Side-chain swaps in a nanobody designed against a RelE family toxin

The target is a RelE family toxin from Bacteroidota: MAYSISIAEVAENDIREAFLWYEEQKTNLGSLFGQHVSKAVESIQGNPLKTQIRYGNTRIFLLEKFPYGIHFRVNETKKHVLIVAVFHTSKDAESWTLRG

The starting binder is a nanobody, numbered sequentially along its chain: QVQLVESGGGLVQAGGSLRLSCAASGFPIMVWRMEWYRQAPGKEREGLATIGIFGHGTRYADSVKGRFTISRDNAKNTVYLQMNSLKPEDTAVYYCNVDGFPGRGGGYNYWGQGTQVTVSA

Modelled complex:
Amino acid sequence: MAYSISIAEVAENDIREAFLWYEEQKTNLGSLFGQHVSKAVESIQGNPLKTQIRYGNTRIFLLEKFPYGIHFRVNETKKHVLIVAVFHTSKDAESWTLRG
Amino acid sequence: QVQLVESGGGLVQAGGSLRLSCAASGFPIMVWRMEWYRQAPGKEREGLATIGIFGHGTRYADSVKGRFTISRDNAKNTVYLQMNSLKPEDTAVYYCNVDGFPGRGGGYNYWGQGTQVTVSA
């Protein structure tokens, strides 16, 4: 069976903040960012173990066209993926672990 | 100006189906959680369904689980509620809402008029 996927509320907030920031830079740039995140979430769901663990039990999927990484965890027993953060690639690695 | 406009209500016999729409303007639903509520006369508003961004993270009240389905179409900036196996106790005014929007208790003044659903025995 394919993996199920959910997005933590804090990660939804990350996406919203980035979306709104890009939209302030240029009309429809936020929408493009959102589309890229949505496709990345689908890619993660389709093959979540392809992405190696980067810290703790968290993996990072890098977006192609935006300097953001999608941080996620995989529960292999329940076949479930949890998106825990969406951070700009310049964000300090120490702050990543504050999301647990 | 943020606006949510509900439509698709009407009179239907018990056991029937209706599909409600919530057209949003003034903000992009793509990055917000969207919800459906209802309120019958003399009762408090009852939360029915929540849908997260990109369609993930749906939740339903026990009273409607298995009968109602929330969905979203980000390109049309619209949220839907498919209601099947309707019962007379589903009679209410139905509202959509945006979770976490600035303000208090389910948002500001955009609790508009809603859409009336009446289920006859």
């Amino acid at each position: 069976m394919a993996y199920s996927i959910s997005i933590a509320e804090v990660a939804e907030n990350d996406i919203r903040e980035a979306f709104l920031w890009y939209e302030e830079q240029k009309t429809n740039l936020g929408s493009l960012f959102g589309q890229h995140v949505s496709k990345a979430v689908e890619s993660i769901q389709g093959n979540p173990l392809k992405t190696q663990i980067r810290y703790g039990n968290t993996r990072i999927f890098l977006l192609e066209k935006f300097p953001y990484g999608i941080h996620f965890r995989v529960n292999e027993t329940k076949k479930h993926v949890l998106i825990v953060a969406v951070f700009h690639t310049s964000k300090d690695a120490e702050s990543w672990t504050l999301r647990g | 100006q943020v606006q949510l406009v509900e439509s698709g209500g009407g009179l239907v016999q018990a056991g029937g189906s209706l599909r409600l729409s919530c057209a949003a303007s003034g903000f992009p639903i793509m990055v917000w959680r969207m919800e459906w509520y209802r309120q019958a006369p003399g009762k408090e508003r009852e939360g029915l369904a929540t849908i997260g961004i990109f369609g993930h993270g749906t939740r339903y009240a026990d009273s409607v689980k298995g009968r109602f389905t929330i969905s979203r179409d980000n390109a049309k900036n619209t949220v839907y509620l498919q209601m099947n196996s309707l019962k007379p106790e589903d009679t209410a005014v139905y509202y959509c809402n945006v979770d976490g929007f600035p303000g208090r208790g389910g948002g500001y003044n955009y609790w508009g008029q809603g859409t009336q659903v009446t289920v006859s025995a």

None of these binders has been made or assayed, and all structures and effects on binding are predictions.

The first trial, Pro102→Ser in the binder's CDR3, is predicted to be neutral. Neither side chain keeps a steady contact with the target, so the interface has little to gain or lose. The starting design remains the template, the best design so far and the base for the next swap.

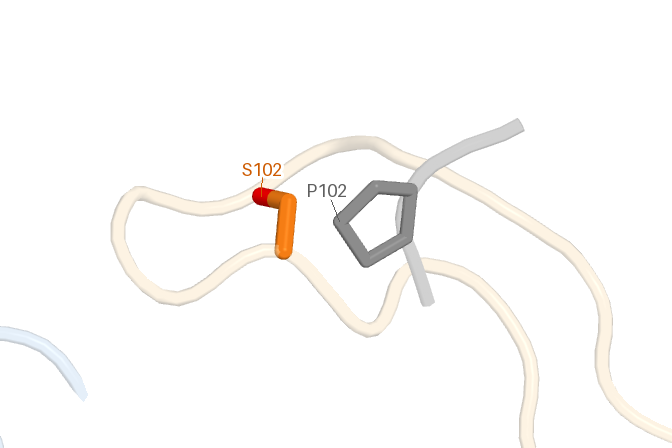
Pro102→Ser, with the old binder overlaid on the new pose and no target residue near enough to draw; close-ups show old side chains in gray, new ones in orange and target residues in blue. These views use one predicted model apiece and draw its polar contacts as dashes; some don't hold up in repeat predictions, and the text doesn't count them.

Gly52→Arg, in CDR2, is predicted to diminish binding. The glycine only grazes the target's Glu12, whereas arginine forms a salt bridge with it, and the binder's His56 gains contact with target Val41. These gains do not explain the result, although the binder's Arg33 already pairs with Glu12 and a second partner may add little. Gly52 stays.

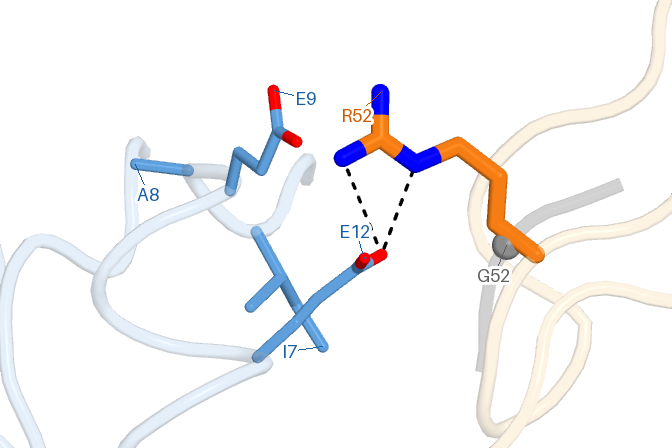
Gly52→Arg with target Ile7, Ala8, Glu9 and Glu12.

Phe54→Thr, also in CDR2, is predicted to be deleterious. The phenyl ring lies against a largely hydrophobic patch of the target, formed by strand residue Ile7 and helix residues Ile15, Val37 and Ser38. Threonine reaches only Ile7. It appears too small to cover the patch, and the template keeps phenylalanine.

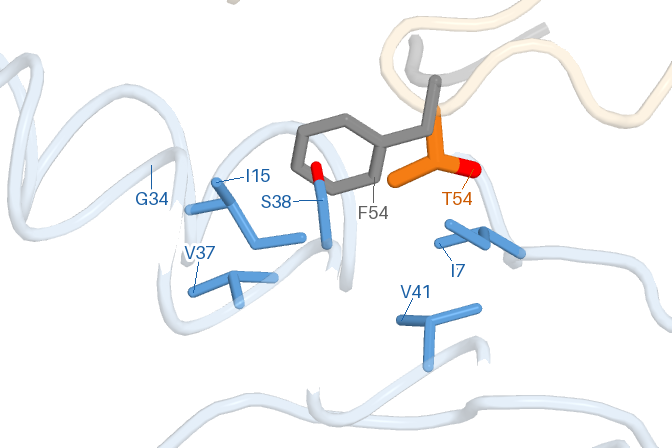
Phe54→Thr with target Ile7, Ile15, Val37 and Ser38.

The variant with Ile53→Asn ranks worse and is set aside. The isoleucine rests against the target's Ile7, Glu12 and Ile15 while its backbone hydrogen-bonds to Glu12. Asparagine preserves the Glu12 contacts and adds a hydrogen bond to that residue's backbone, but loses both target isoleucines. The polar gain seems not to repay the lost hydrophobic packing.

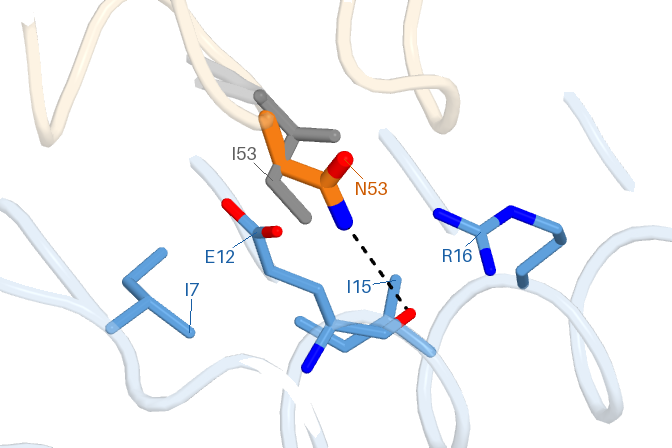
Ile53→Asn with target Ile7, Glu12, Ile15 and Arg16.

Together, Pro28→Asp in CDR1 and Gly52→Asn, Ile53→Val and Phe54→Leu in CDR2 are predicted to be harmful. Asp28 still meets the target's Phe19, and Asn52 only skims Glu12. Val53 touches Glu12 but gives up Ile7, Ile15 and the backbone hydrogen bond, while Leu54 exchanges target Ile7 for Gly34. The binder's Met30 and His56 pick up contacts along the target helix bearing Gln35, Ser38 and Val41. Weaker anchoring at position 53 may contribute, but this trial cannot separate the swaps, and none is kept.

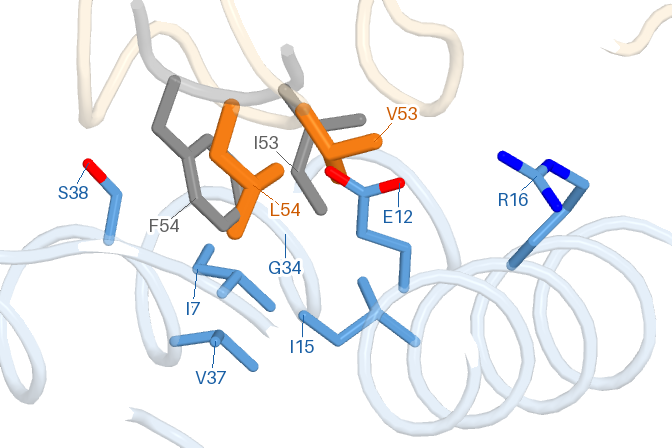
Phe54→Leu and Ile53→Val with target Ile7, Glu12, Ile15, Gly34, Val37 and Ser38.

Met30→Asn, in CDR1, is predicted to diminish binding sharply. Methionine lies against the target's Phe19 and Gly34, where the absence of a side chain lets it approach the helix closely. Asparagine holds no stable contact, probably because it is too short and polar for this surface. Met30 is retained.

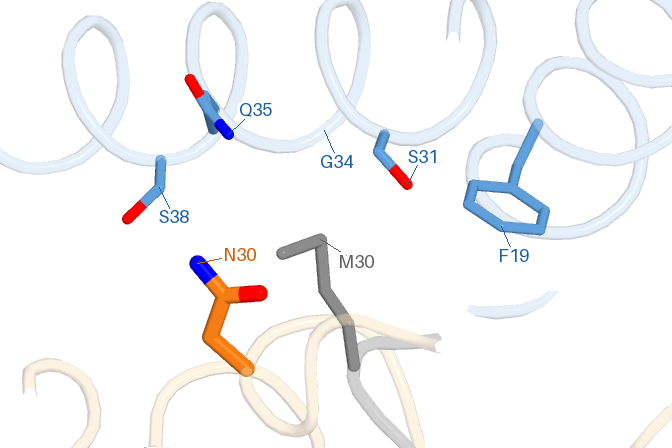
Met30→Asn with target Phe19, Ser31, Gly34 and Gln35.

A trial combining Val31→Gly, Gly52→Thr, Ile53→Thr and Phe54→Asn ranks far worse. The variant has no reliable binding pose, so its contacts cannot be read. It removes the valine that sits against the target's Arg16 and Phe19 along with both hydrophobic CDR2 side chains at 53 and 54. That combined loss is a plausible cause, and the template is unchanged.

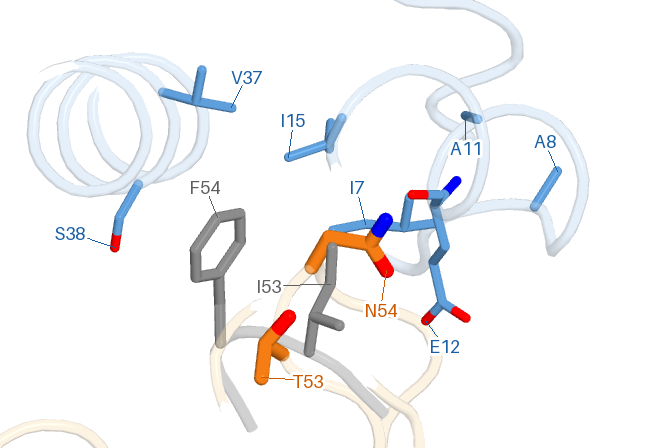
Phe54→Asn and Ile53→Thr, overlaid on the earlier design's pose, with target Ile7, Glu12, Ile15, Val37 and Ser38.

Gly52→Asn on its own is predicted to be deleterious. Like glycine, asparagine makes only glancing contact with the target's Glu12, and binder His56 again picks up target Val41. The contacts offer no clear cause. Since arginine also ranks worse here, the loop may depend on glycine's small size or backbone freedom, and the template keeps it.

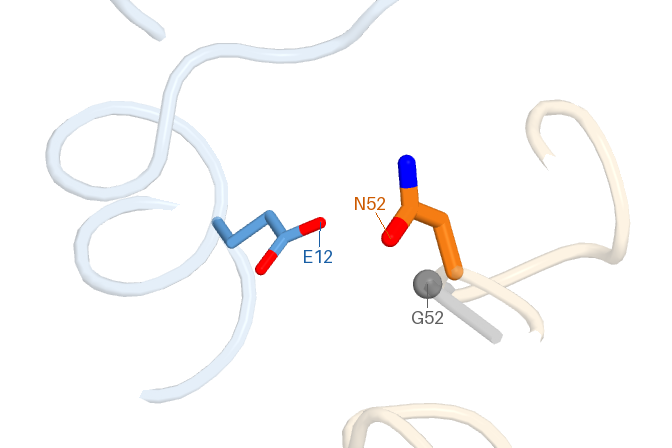
Gly52→Asn with target Glu12.

Val31→His, in CDR1, is predicted to be severely damaging. Valine fits against the target's Arg16 and Phe19, with its backbone hydrogen-bonded to Arg16. With histidine, no dependable pose emerges. The larger, polar ring may not fit this site, and the swap is dropped.

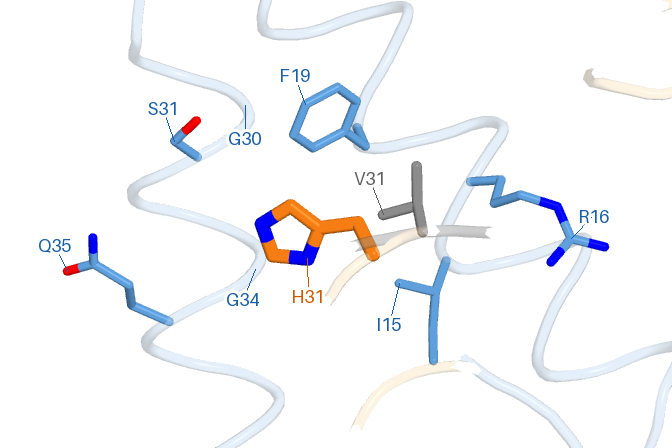
Val31→His with target Ile15, Arg16, Phe19 and Gly34.

Val31→Asp is predicted to be very harmful and is also discarded. A carboxylate could in principle pair with the target's Arg16, but valine's contacts give way to an uncertain pose. Aspartate is close to valine in size, which suggests that the site needs nonpolar character as well as a compact shape.

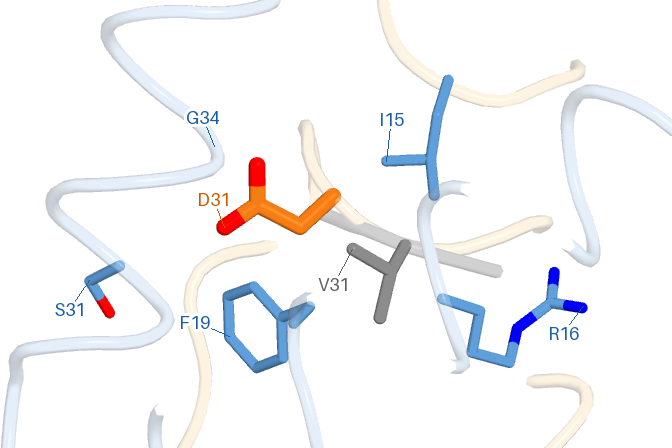
Val31→Asp with target Ile15, Arg16 and Phe19.

Met30→Gln ranks worse than the template, which keeps methionine. Glutamine still reaches the target's Phe19 but loses Gly34, and the binder's Phe54 slips away from target Ile7. The penalty is smaller than with asparagine, suggesting that length recovers part of methionine's role and that its nonpolar end supplies the rest.

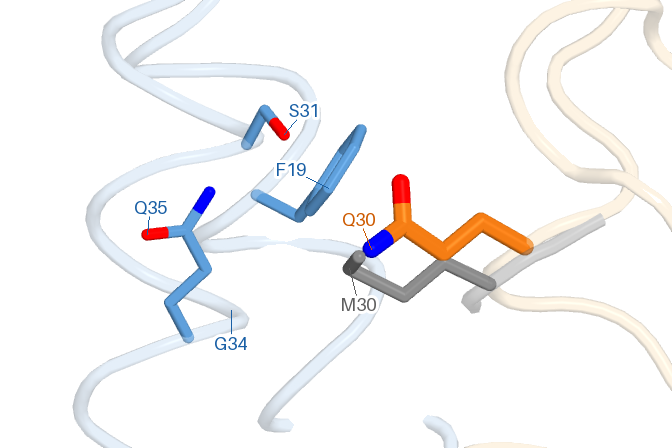
Met30→Gln with target Phe19, Ser31, Gly34 and Gln35.

Val31→Met is predicted to diminish binding. Methionine preserves the backbone hydrogen bond to the target's Arg16 and the contact with Phe19, but packs against Ile15 in place of Arg16. The binder's Trp32 also gains Phe19. A nonpolar side chain thus holds the pose, though this long, flexible one seems to fit less well than valine and is not adopted.

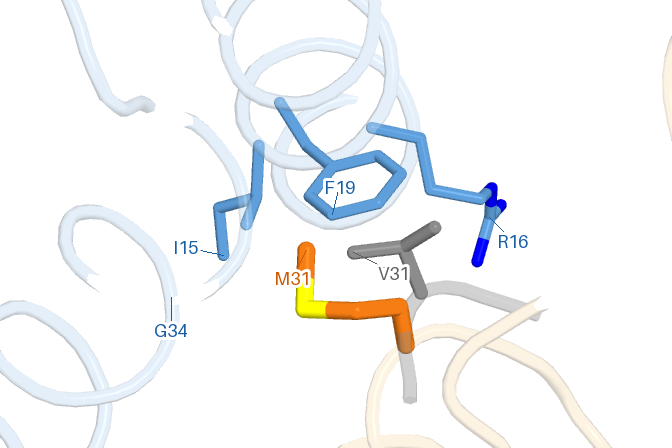
Val31→Met with target Ile15, Arg16, Phe19 and Gly34.

Ile53→His is predicted to be strongly deleterious. Histidine still touches the target's Glu12 but loses Ile7, Ile15 and the backbone hydrogen bond. Asparagine, which keeps that bond, costs less, so both the hydrophobic side chain and the placement of the backbone probably matter. Ile53 stays.

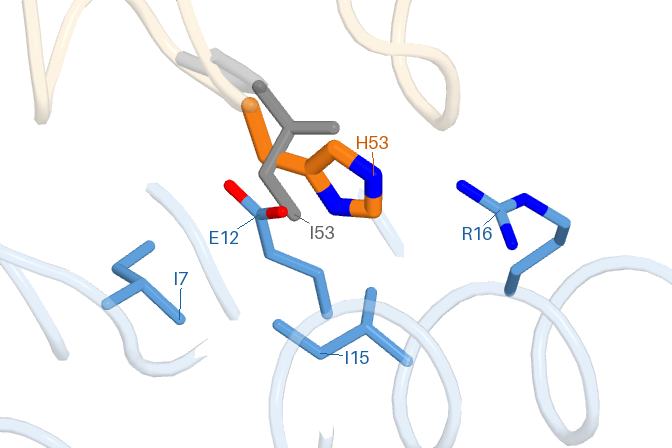
Ile53→His with target Ile7, Glu12, Ile15 and Arg16.

Val31→Pro is predicted to boost binding, and this variant becomes the template. Proline reproduces valine's packing against the target's Arg16 and Phe19 and the backbone hydrogen bond to Arg16, so these contacts do not account for the gain. Proline is compact and nonpolar like valine, and its ring may also hold CDR1 in a shape suited to binding.

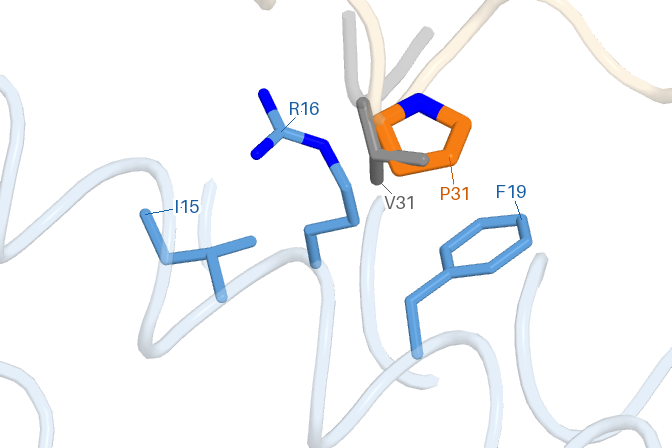
Val31→Pro with target Ile15, Arg16 and Phe19.

Phe101→Tyr, in CDR3, is predicted to be tolerated, ranking about level with the template. Neither ring engages the target consistently, and the added hydroxyl finds no lasting partner there. The swap is not carried forward.

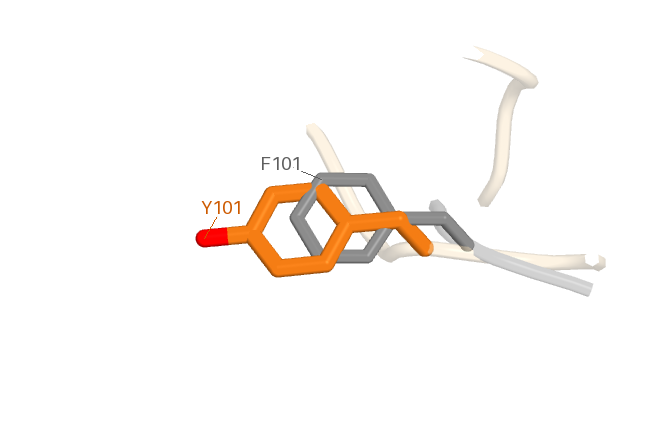
Phe101→Tyr, with no target residue near enough to draw.

Pro102→Ser, now tested alongside Pro31, is predicted to be harmless but brings no clear gain. As before, neither proline nor serine makes a persistent contact with the target, and the template stays as it is.

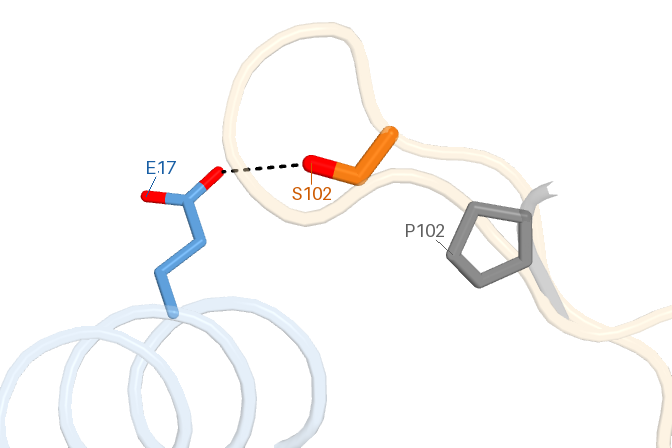
Pro102→Ser with target Glu17, the old binder overlaid on the new pose.

The set Pro28→Asp, Gly52→Asp, Ile53→Leu and Phe54→Tyr ranks far worse and is rejected. Asp28 keeps the target's Phe19 and adds a hydrogen bond to Ser31. Leu53 meets Glu12 and Ile15, as isoleucine does in this template. Tyr54 hydrogen-bonds to the backbone of target Gly34 but loses Ile15, and Asp52 places a negative charge next to Glu12. That repulsion and the loss of glycine are likely contributors, though no swap is isolated.

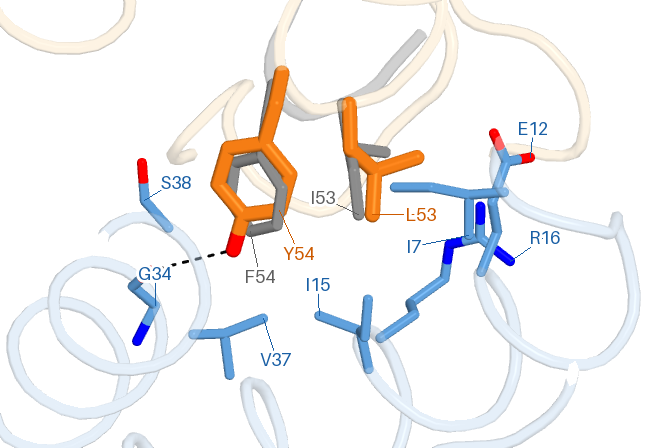
Phe54→Tyr and Ile53→Leu with target Ile7, Glu12, Ile15, Gly34, Val37 and Ser38.

The set Pro28→Ser, Phe101→Tyr, Pro102→Ser and Gly103→Thr is predicted to be advantageous and gives the new template. Ser28 touches the target's Phe19 as proline did, while the previously unengaged stretch of CDR3 now meets the same helix. Tyr101 and Ser102 brush Arg16 and Glu17, with Ser102 also grazing Leu20. Thr103 rests against Glu17 and hydrogen-bonds to it through both side chain and backbone. The binder's unchanged Arg104 now lies on target Leu20 and Trp21 and forms a salt bridge with Glu24.

This extension of the interface plausibly explains the gain. The swaps at 101 and 102 are each neutral alone, but those at 28 and 103 are never tested singly, so the credit belongs to the combination.

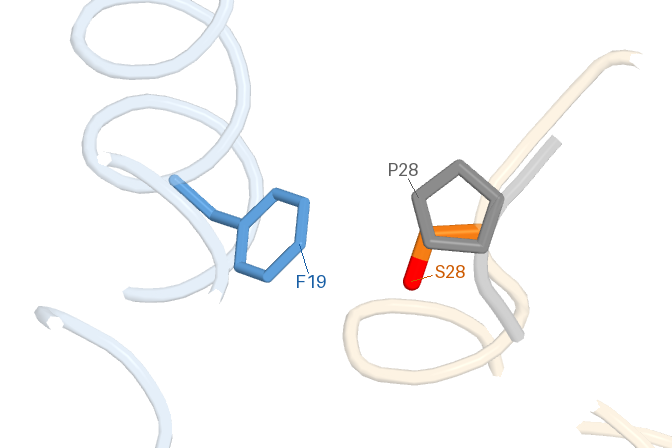
Pro28→Ser with target Phe19.

Tyr108→Phe, in CDR3, is predicted to be beneficial and joins the template. Neither ring has a stable contact with the target, and the binder's Arg104 loses its packing against Leu20, so the contacts leave the gain unexplained. Removing the hydroxyl may change how the loop settles against the rest of the nanobody.

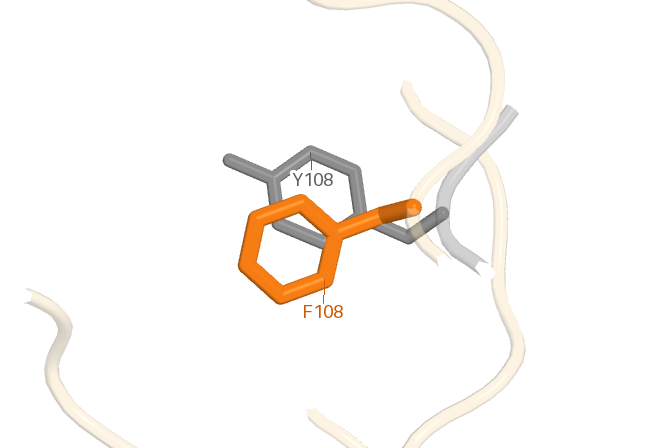
Tyr108→Phe, with no target residue near enough to draw.

The best design overall carries Pro28→Ser, Val31→Pro, Phe101→Tyr, Pro102→Ser, Gly103→Thr and Tyr108→Phe. It ranks far better than the starting nanobody, and its interface is predicted with confidence.

Its sequence is: QVQLVESGGGLVQAGGSLRLSCAASGFSIMPWRMEWYRQAPGKEREGLATIGIFGHGTRYADSVKGRFTISRDNAKNTVYLQMNSLKPEDTAVYYCNVDGYSTRGGGFNYWGQGTQVTVSA

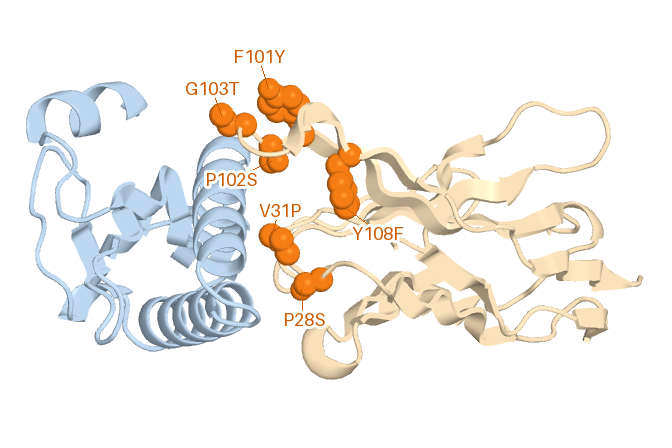
The final complex, with the target in pale blue, the binder in pale orange and side chains that differ from the start as orange spheres.

Against this target, the predictions favor a nonpolar core supplied by CDR1 and CDR2. Binder position 30 prefers a long hydrophobic side chain, methionine, against the target's Phe19 and Gly34. Position 31 prefers a compact nonpolar one against Arg16 and Phe19, with proline ahead of valine. Position 54 favors a large hydrophobic ring over the patch around Ile15, Val37 and Ser38. Isoleucine is the best residue tried at 53, although in the final model its contacts narrow to packing and a backbone hydrogen bond with Glu12. Position 52 is best left as glycine.

Around this core, the favored design complements the target's acidic residues, pairing Arg33 with Glu12, Thr103 with Glu17 and Arg104 with Glu24, while Trp32 covers Arg16 and Leu20. These pairings are not tested one by one. Phenylalanine is preferred to tyrosine at 108 despite making no steady contact. The predictions argue against polar replacements at 30, 31, 53 and 54, larger side chains at 31, and the side chains tried at 52, even where a swap adds a hydrogen bond or a salt bridge.